Mutations in a minibinder against rat T-kininogen 1

Target, the cystatin kininogen-type domain of T-kininogen 1 from Rattus norvegicus: VDSPELKEALGHSIAQLNAQHNHIFYFKIDTVKKATSQVVAGVIYVIEFIARETNCSKQSKTELTADCETKHLGQSLNCNANVYMRPWENKVVPTVRCQALDMM

Starting binder, 67 residues: SWDELEAFIRRLIREYRLDVEFRRESPNSLRIELEPKSEDEFDRYVRFMGEVHREYRRLAEEARRNN

Predicted complex (target, then binder):
């Protein structure tokens, strides 16, 4: 089953976020604030999005799934991802940087 | 060619009713940028970029075969 390359880029972004943080619960993308696509020798996606903590524990699940729901009082992050994709060469290079949104 | 890809993208922007910034940064570089106003607009952008990827791949494969 085919999925759009941008959807794959989002998937790589959230997977990278969840892999690089030591939070107990998985985060999922809630809102995409900005998307830039640079068509060069491949496509570079620069994506700013809001990620929100879900009810899925990393101790009980090996990956984020579609049935994971955001927690009412869970943590939120503002994230910037850079994903370079050359699907004809099966190349995907994601980087993600996030900052906490729970301030007041 | 990059000219053909640029024209294709401009047509798709109109067809998908996207409010994007689109410019050619160099002879071999195009930049498209969206601040989604709604989930529907972002969903359209996702499908739009899928079409862009397919056309880019098609043009790249044609270039390889002609060598």
């Amino acid at each position: 089953v085919d999925s759009p390359e941008l959807k794959e880029a989002l998937g790589h972004s959230i997977a990278q976020l969840n892999a690089q943080h030591n939070h107990i619960f998985y985060f999922k993308i809630d809102t995409v604030k900005k998307a830039t696509s640079q068509v060069v020798a491949g496509v570079i996606y620069v994506i700013e999005f809001i990620a929100r903590e879900t009810n899925c524990s990393k101790q009980s699940k090996t990956e984020l799934t579609a049935d994971c729901e955001t927690k009412h009082l869970g943590q939120s992050l503002n994230c910037n991802a850079n994903v370079y994709m050359r699907p004809w060469e099966n190349k995907v290079v994601p980087t993600v940087r996030c900052q906490a949104l729970d301030m007041m | 060619s990059w000219d053909e890809l640029e024209a294709f993208i401009r047509r798709l922007i109109r067809e998908y009713r996207l409010d994007v910034e689109f410019r050619r940064e160099s002879p071999n570089s195009l930049r498209i940028e969206l601040e989604p106003k709604s989930e529907d607009e972002f969903d359209r952008y996702v499908r739009f970029m899928g079409e862009v990827h397919r056309e880019y791949r098609r043009l790249a494969e044609e270039a390889r075969r002609n060598n």

The site centred on a target strand running from V32 to V39. Binder strand 2 paired with it through backbone hydrogen bonds, while binder helix 2 lay across the target helix (E5, L6, K7, L10) and reached the target loops at V40 to G42 and P87 to W88. Every structure here was predicted, and every reported effect rests on a computed assessment of the interface rather than a measurement.

1. The first step was I32H/V46F. Binder I32, on strand 2, had made a backbone hydrogen bond with target S37, and binder V46, on helix 2, had rested against target P4, L6 and K7. The pair made for a far worse predicted binder and was dropped. The variant could not be placed reliably on the target, so no new contacts could be read. A polar ring at 32 or added bulk at 46 may have been responsible.

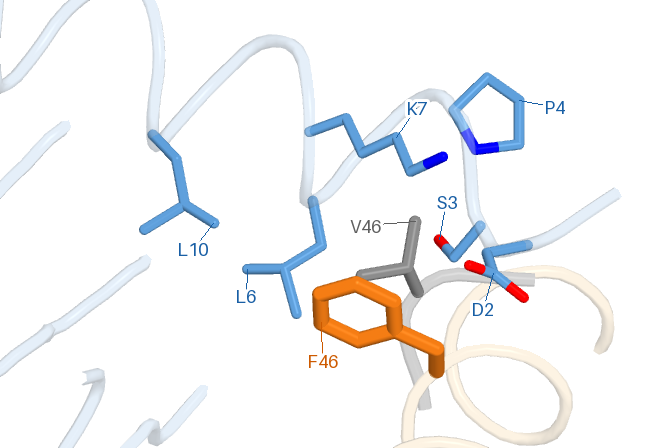
Close-up of V46F with target D2, S3, P4, L6, K7 and L10, showing the old side chain in gray, the new one in orange and target residues in blue. In every panel, a dashed line is a polar contact in that particular model; the text follows the consensus of the predictions, so the two can differ.

2. D40E/D43E lengthened two acidic side chains on helix 2, neither in steady contact with the target. The change barely moved predicted binding and was not kept. Neither glutamate engaged the target, which, with the charge conserved, probably explained the lack of effect.

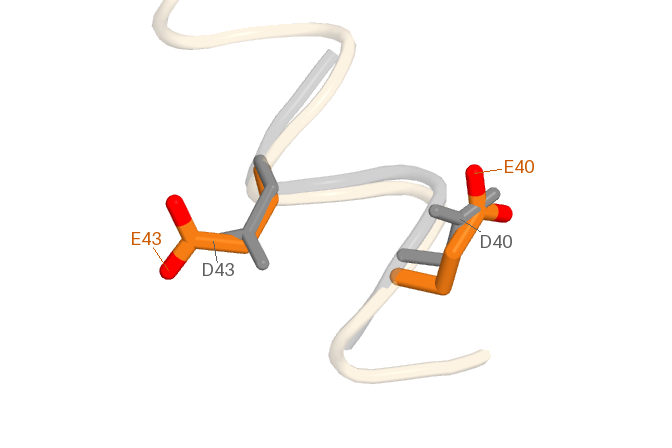
Close-up of D40E/D43E, with no target residue near enough to draw.

3. A60Y put a large ring on helix 2, where alanine had made no lasting target contact. The model suggested that recognition of the target was essentially unaffected, and the starting design remained the running best. The tyrosine found no steady partner either.

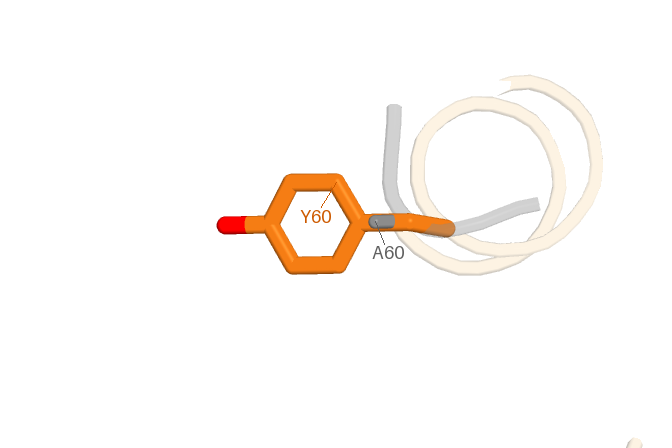
Close-up of A60Y, with no target residue within drawing range.

4. I32T/F42W changed the strand residue paired with target S37 and the helix 2 ring that sat on target L6, L10 and V32. Benchmarked against the running best, the variant ranked lower for predicted binding and was discarded. Binder T32 added a hydrogen bond to target S37, and binder W42 reached target A35 as well as the old patch. These added contacts did not explain the loss, which could have come from either mutation.

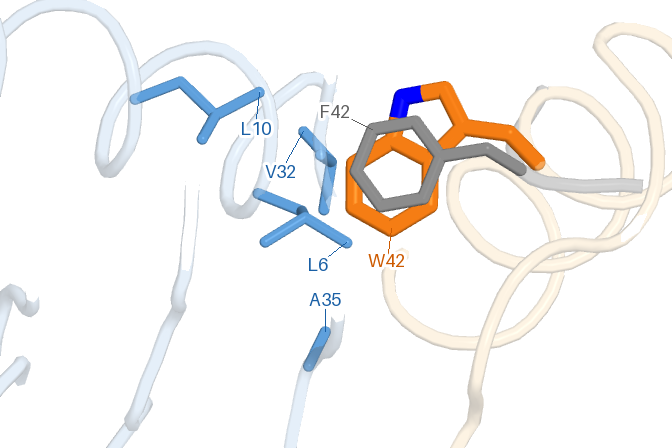
Close-up of F42W with target L6, L10, V32 and A35.

5. V46A/Y56K altered two helix 2 positions. The valine had touched target P4, L6 and K7; the tyrosine had lain against target V39, G42 and W88 and hydrogen-bonded to the backbone of V40 and G42. The prediction was a large gain in affinity, and this became the running best. Binder A46 touched target K7, which also formed a salt bridge with binder D43. Binder K56 lay along target V39 and bonded to the backbone of V40 and A41. A flexible chain ending in an amine may have suited the loop's carbonyls better, though this step alone could not separate the mutations.

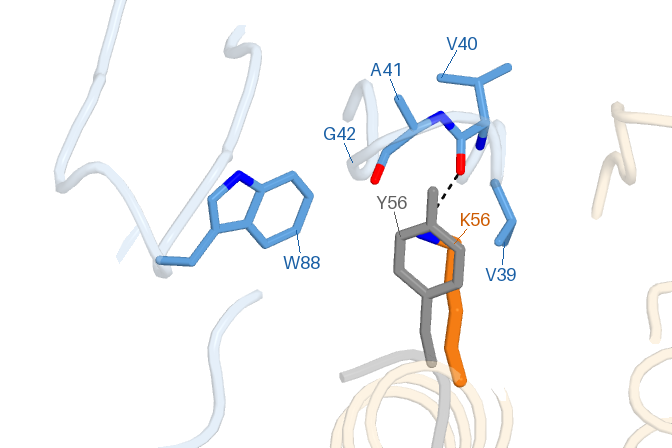
Close-up of Y56K with target V39, V40, A41, G42 and W88.

6. Next came W2F/F8L/E33T. On binder helix 1, W2 had covered target V39 and V40, while binder F8 had no steady contact. On strand 2, binder E33 had formed a salt bridge with target K34 and a hydrogen bond to T36. Together the mutations made for a slightly better predicted binder and were carried forward. Binder F2 covered the same valines, and L8 stayed off the interface. Binder T33 still touched target K34 and bonded to T36, suggesting that the salt bridge was dispensable.

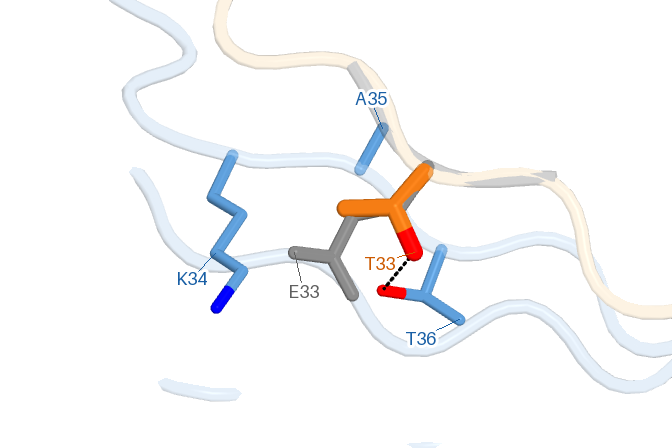
Close-up of E33T with target K34, A35 and T36.

7. S29Y/A46V replaced a strand 2 serine that had grazed target V39 and V40, and an alanine that now touched target L6 and K7. Predicted binding hardly moved, so neither mutation was kept. Binder Y29 lay against target Q38 and V40, and binder V46 regained target P4, while the salt bridge to target K7 disappeared. Unless the two effects cancelled, valine and alanine were about equally acceptable at 46.

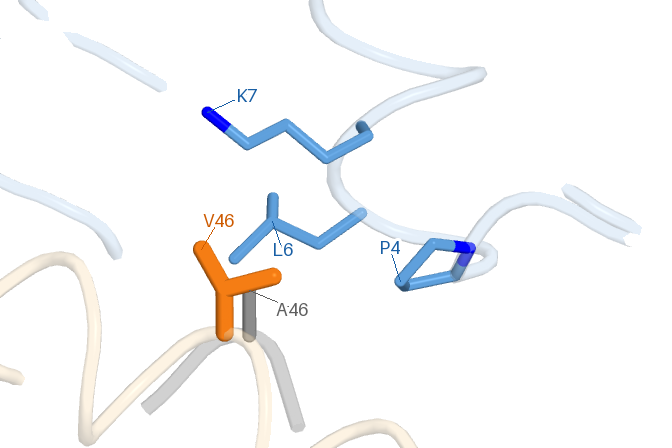
Close-up of A46V with target P4, L6 and K7.

8. K56Y restored tyrosine where lysine had touched target V39 and bonded to the backbone of V40 and A41. The model suggested that this greatly hindered recognition, and lysine stayed. The ring touched more of the target (V39, V40, G42, P87 and W88), but bonded to G42 in place of A41, and binder H53 lost a hydrogen bond to target E5. This reversal pointed to lysine as the main source of the gain in step 5. Its charge and bonding geometry probably mattered more than the surface covered.

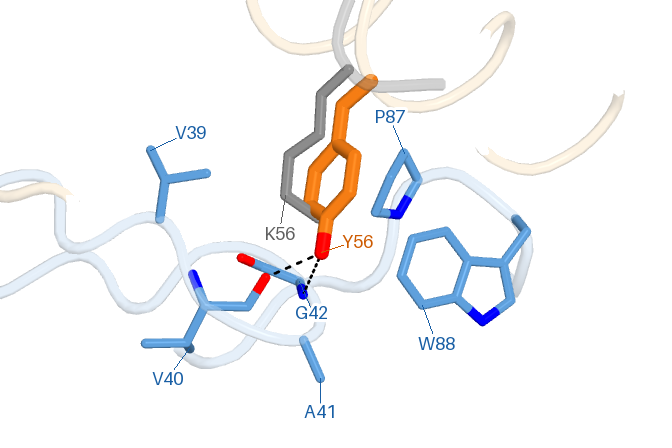
Close-up of K56Y with target V39, V40, A41, G42, P87 and W88.

9. A60Y was tried on the current design, where the alanine still lacked a steady target contact. The variant ranked about level with the running best for predicted binding and was set aside. This time the tyrosine reached target W88, but that aromatic contact apparently added little by itself.

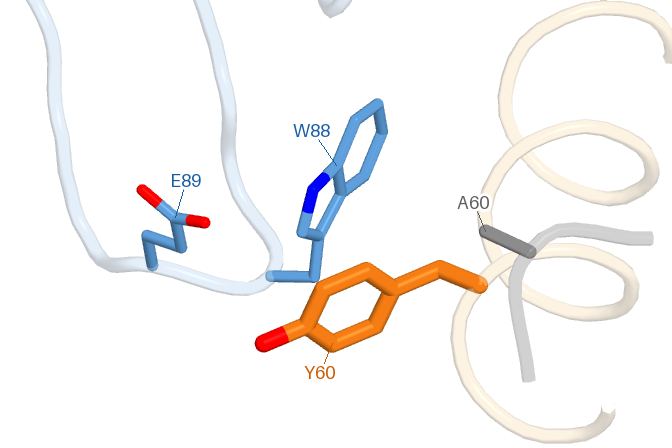
Close-up of A60Y with target W88 and E89.

10. D43E/A60Y combined the same mutation with a longer acid in place of the aspartate that had paired with target K7. The computed result was a slight gain in affinity, and both mutations entered the running best. Binder E43 kept the salt bridge, binder Y60 met target W88, and binder H53 switched its hydrogen bond from target E5 to target Y45. Comparison with step 9 suggested that glutamate's extra reach helped, alone or together with the tyrosine.

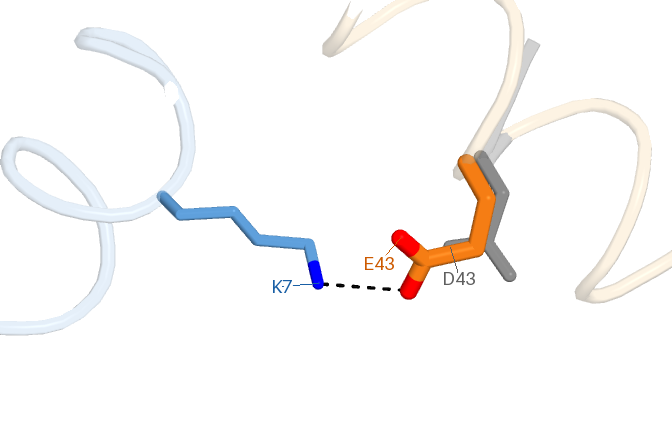
Close-up of D43E with target K7.

11. E43I/A46W replaced the glutamate paired with target K7 and the alanine then facing target P4, L6 and K7. It made for a far worse predicted binder and was dropped. Binder I43 had no steady contact, while binder W46 spread over target S3, L6, K7 and L10. The lost salt bridge or crowding at the target helix could have been the cause. Crowding would also fit step 1, though neither step isolated the large ring.

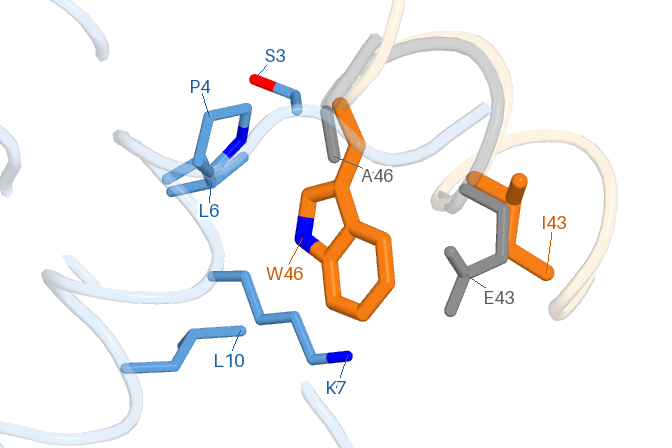
Close-up of E43I/A46W with target S3, P4, L6, K7 and L10.

12. In E25D/I32A/G50Y, the strand 1 glutamate had only brushed target Q38, the isoleucine had paired with target S37, and the helix 2 glycine had grazed target E5. The combination severely impaired modelled binding and was discarded. Binder D25 stayed marginal, A32 kept its backbone bond, and Y50 touched target P4, while binder F2 lost target V39 and binder A46 lost target K7. Less hydrophobic support under the strand, or bulk at 50, may have shifted the binder.

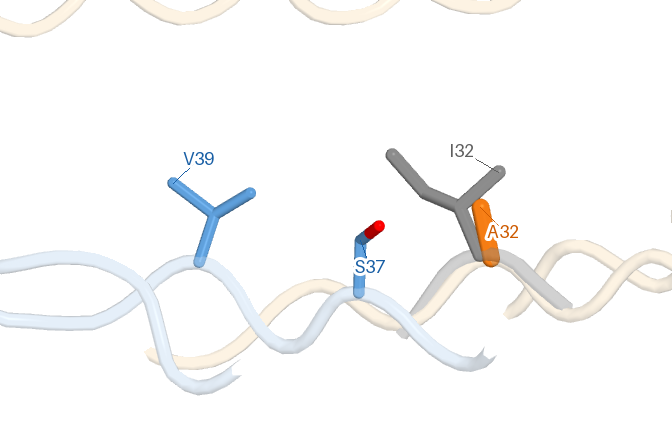
Close-up of I32A with target S37 and V39.

13. F48M changed a helix 2 residue with no steady target contact. The model suggested slightly enhanced recognition, and the variant became the running best. Methionine did not engage the target either, so the contacts left the gain unexplained; a change in the binder's internal packing was one possibility.

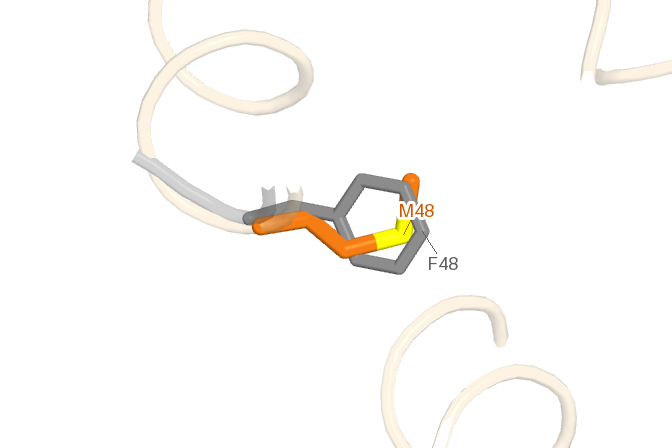
Close-up of F48M, with no target residue close enough to show.

14. R57V shortened a helix 2 side chain that had rested on target W88. Against the running best it ranked lower for predicted binding, so arginine stayed. Valine only skimmed target P87, binder M49 lost target Y45, and binder H53 lost target V43, although binder K56 gained a salt bridge to target E5. Arginine's length was probably needed to reach the tryptophan ring.

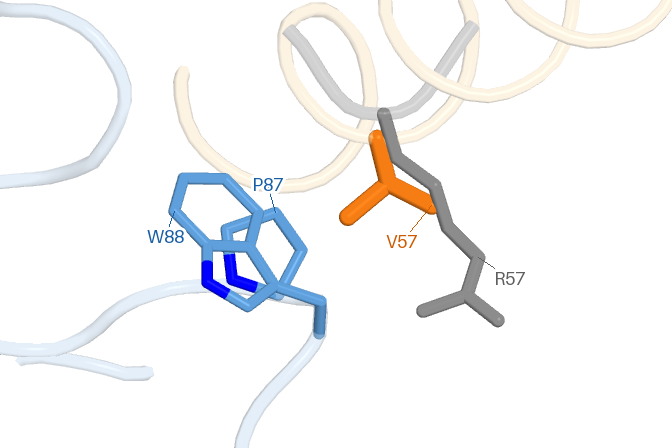
Close-up of R57V with target P87 and W88.

15. L34F enlarged the strand 2 residue whose backbone had bonded to target A35. The prediction was a loss in affinity, and leucine was retained. The backbone bond survived, but neighbouring binder T33 lost its contacts with target K34 and T36. The ring may have disturbed the strand's seating, and a new hydrogen bond from binder Y60 to target E89 did not compensate.

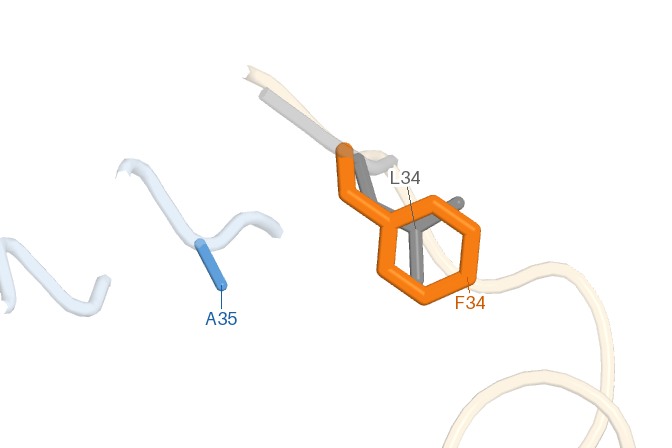
Close-up of L34F with target A35.

16. S29V/L34D/R54K replaced the serine near target V39 and V40, the leucine paired with target A35, and a helix 2 arginine without steady contact. This made for a worse predicted binder and was not kept. Binder V29 touched target V40, while binder D34 kept the backbone bond and K54 stayed clear. Together with step 15, this hinted that position 34 preferred an aliphatic side chain, although the aspartate was not tested alone.

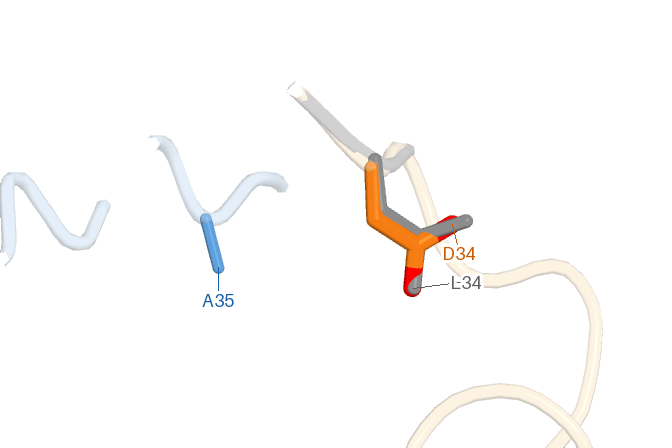
Close-up of L34D with target A35.

17. E25N/R31T removed two charges, the glutamate that had brushed target Q38 and a strand 2 arginine lying across target T36 and Q38. No real difference in binding was predicted, and the running best stood. Binder N25 had no steady contact, while T31 touched both of arginine's partners, suggesting that a long, charged chain was unnecessary there.

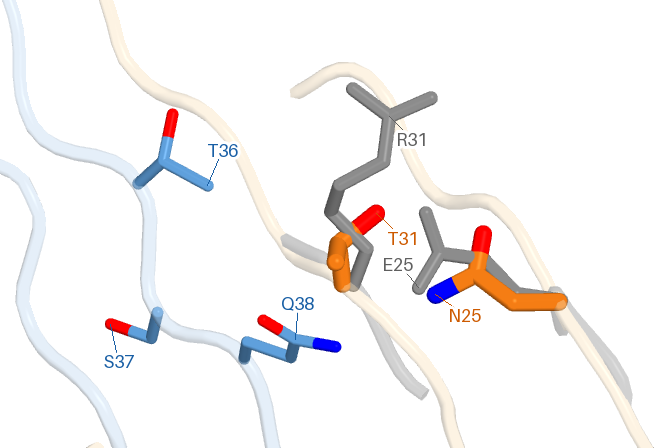
Close-up of E25N/R31T with target T36, S37 and Q38.

The best design overall carried W2F/F8L/E33T/D43E/V46A/F48M/Y56K/A60Y. It was predicted to bind far better than the start, and its interface was modelled with confidence.

Final binder: SFDELEALIRRLIREYRLDVEFRRESPNSLRITLEPKSEDEFERYARMMGEVHREKRRLYEEARRNN

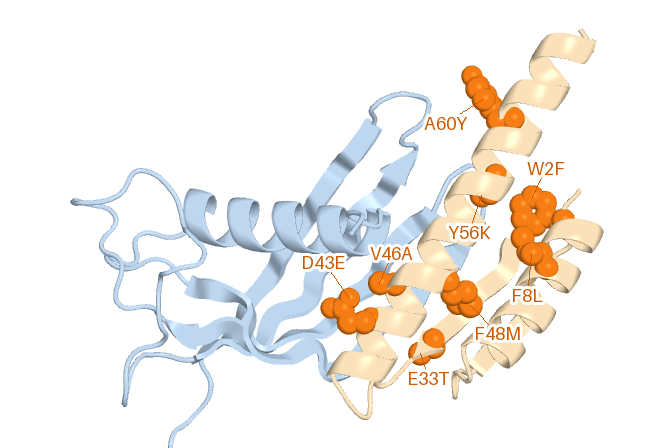
The whole final complex, with the target in pale blue, the binder in pale orange and side chains that differ from the start as orange spheres.

The predictions favored a binder that paired the backbone of its L30, I32 and L34 with target V39, S37 and A35. Side chains appeared to matter there too: every variant replacing I32 or L34 fared worse, though only L34F was tested alone. Along helix 2, binder F42 covered the hydrophobic patch at target L6, L10 and V32, and binder Y45, M49 and H53 supplied central contacts but were never varied.

The clearest predicted preference was for lysine over tyrosine at binder position 56, bonding to the backbone of target V40 and A41. The predictions also favored arginine over valine at 57, against target W88, and more tentatively glutamate at 43, opposite target K7, and a small residue at 46. Large rings at 46 or 50 and polar residues at 32 or 34 appeared only in losing combinations and looked best avoided, even where they added contacts.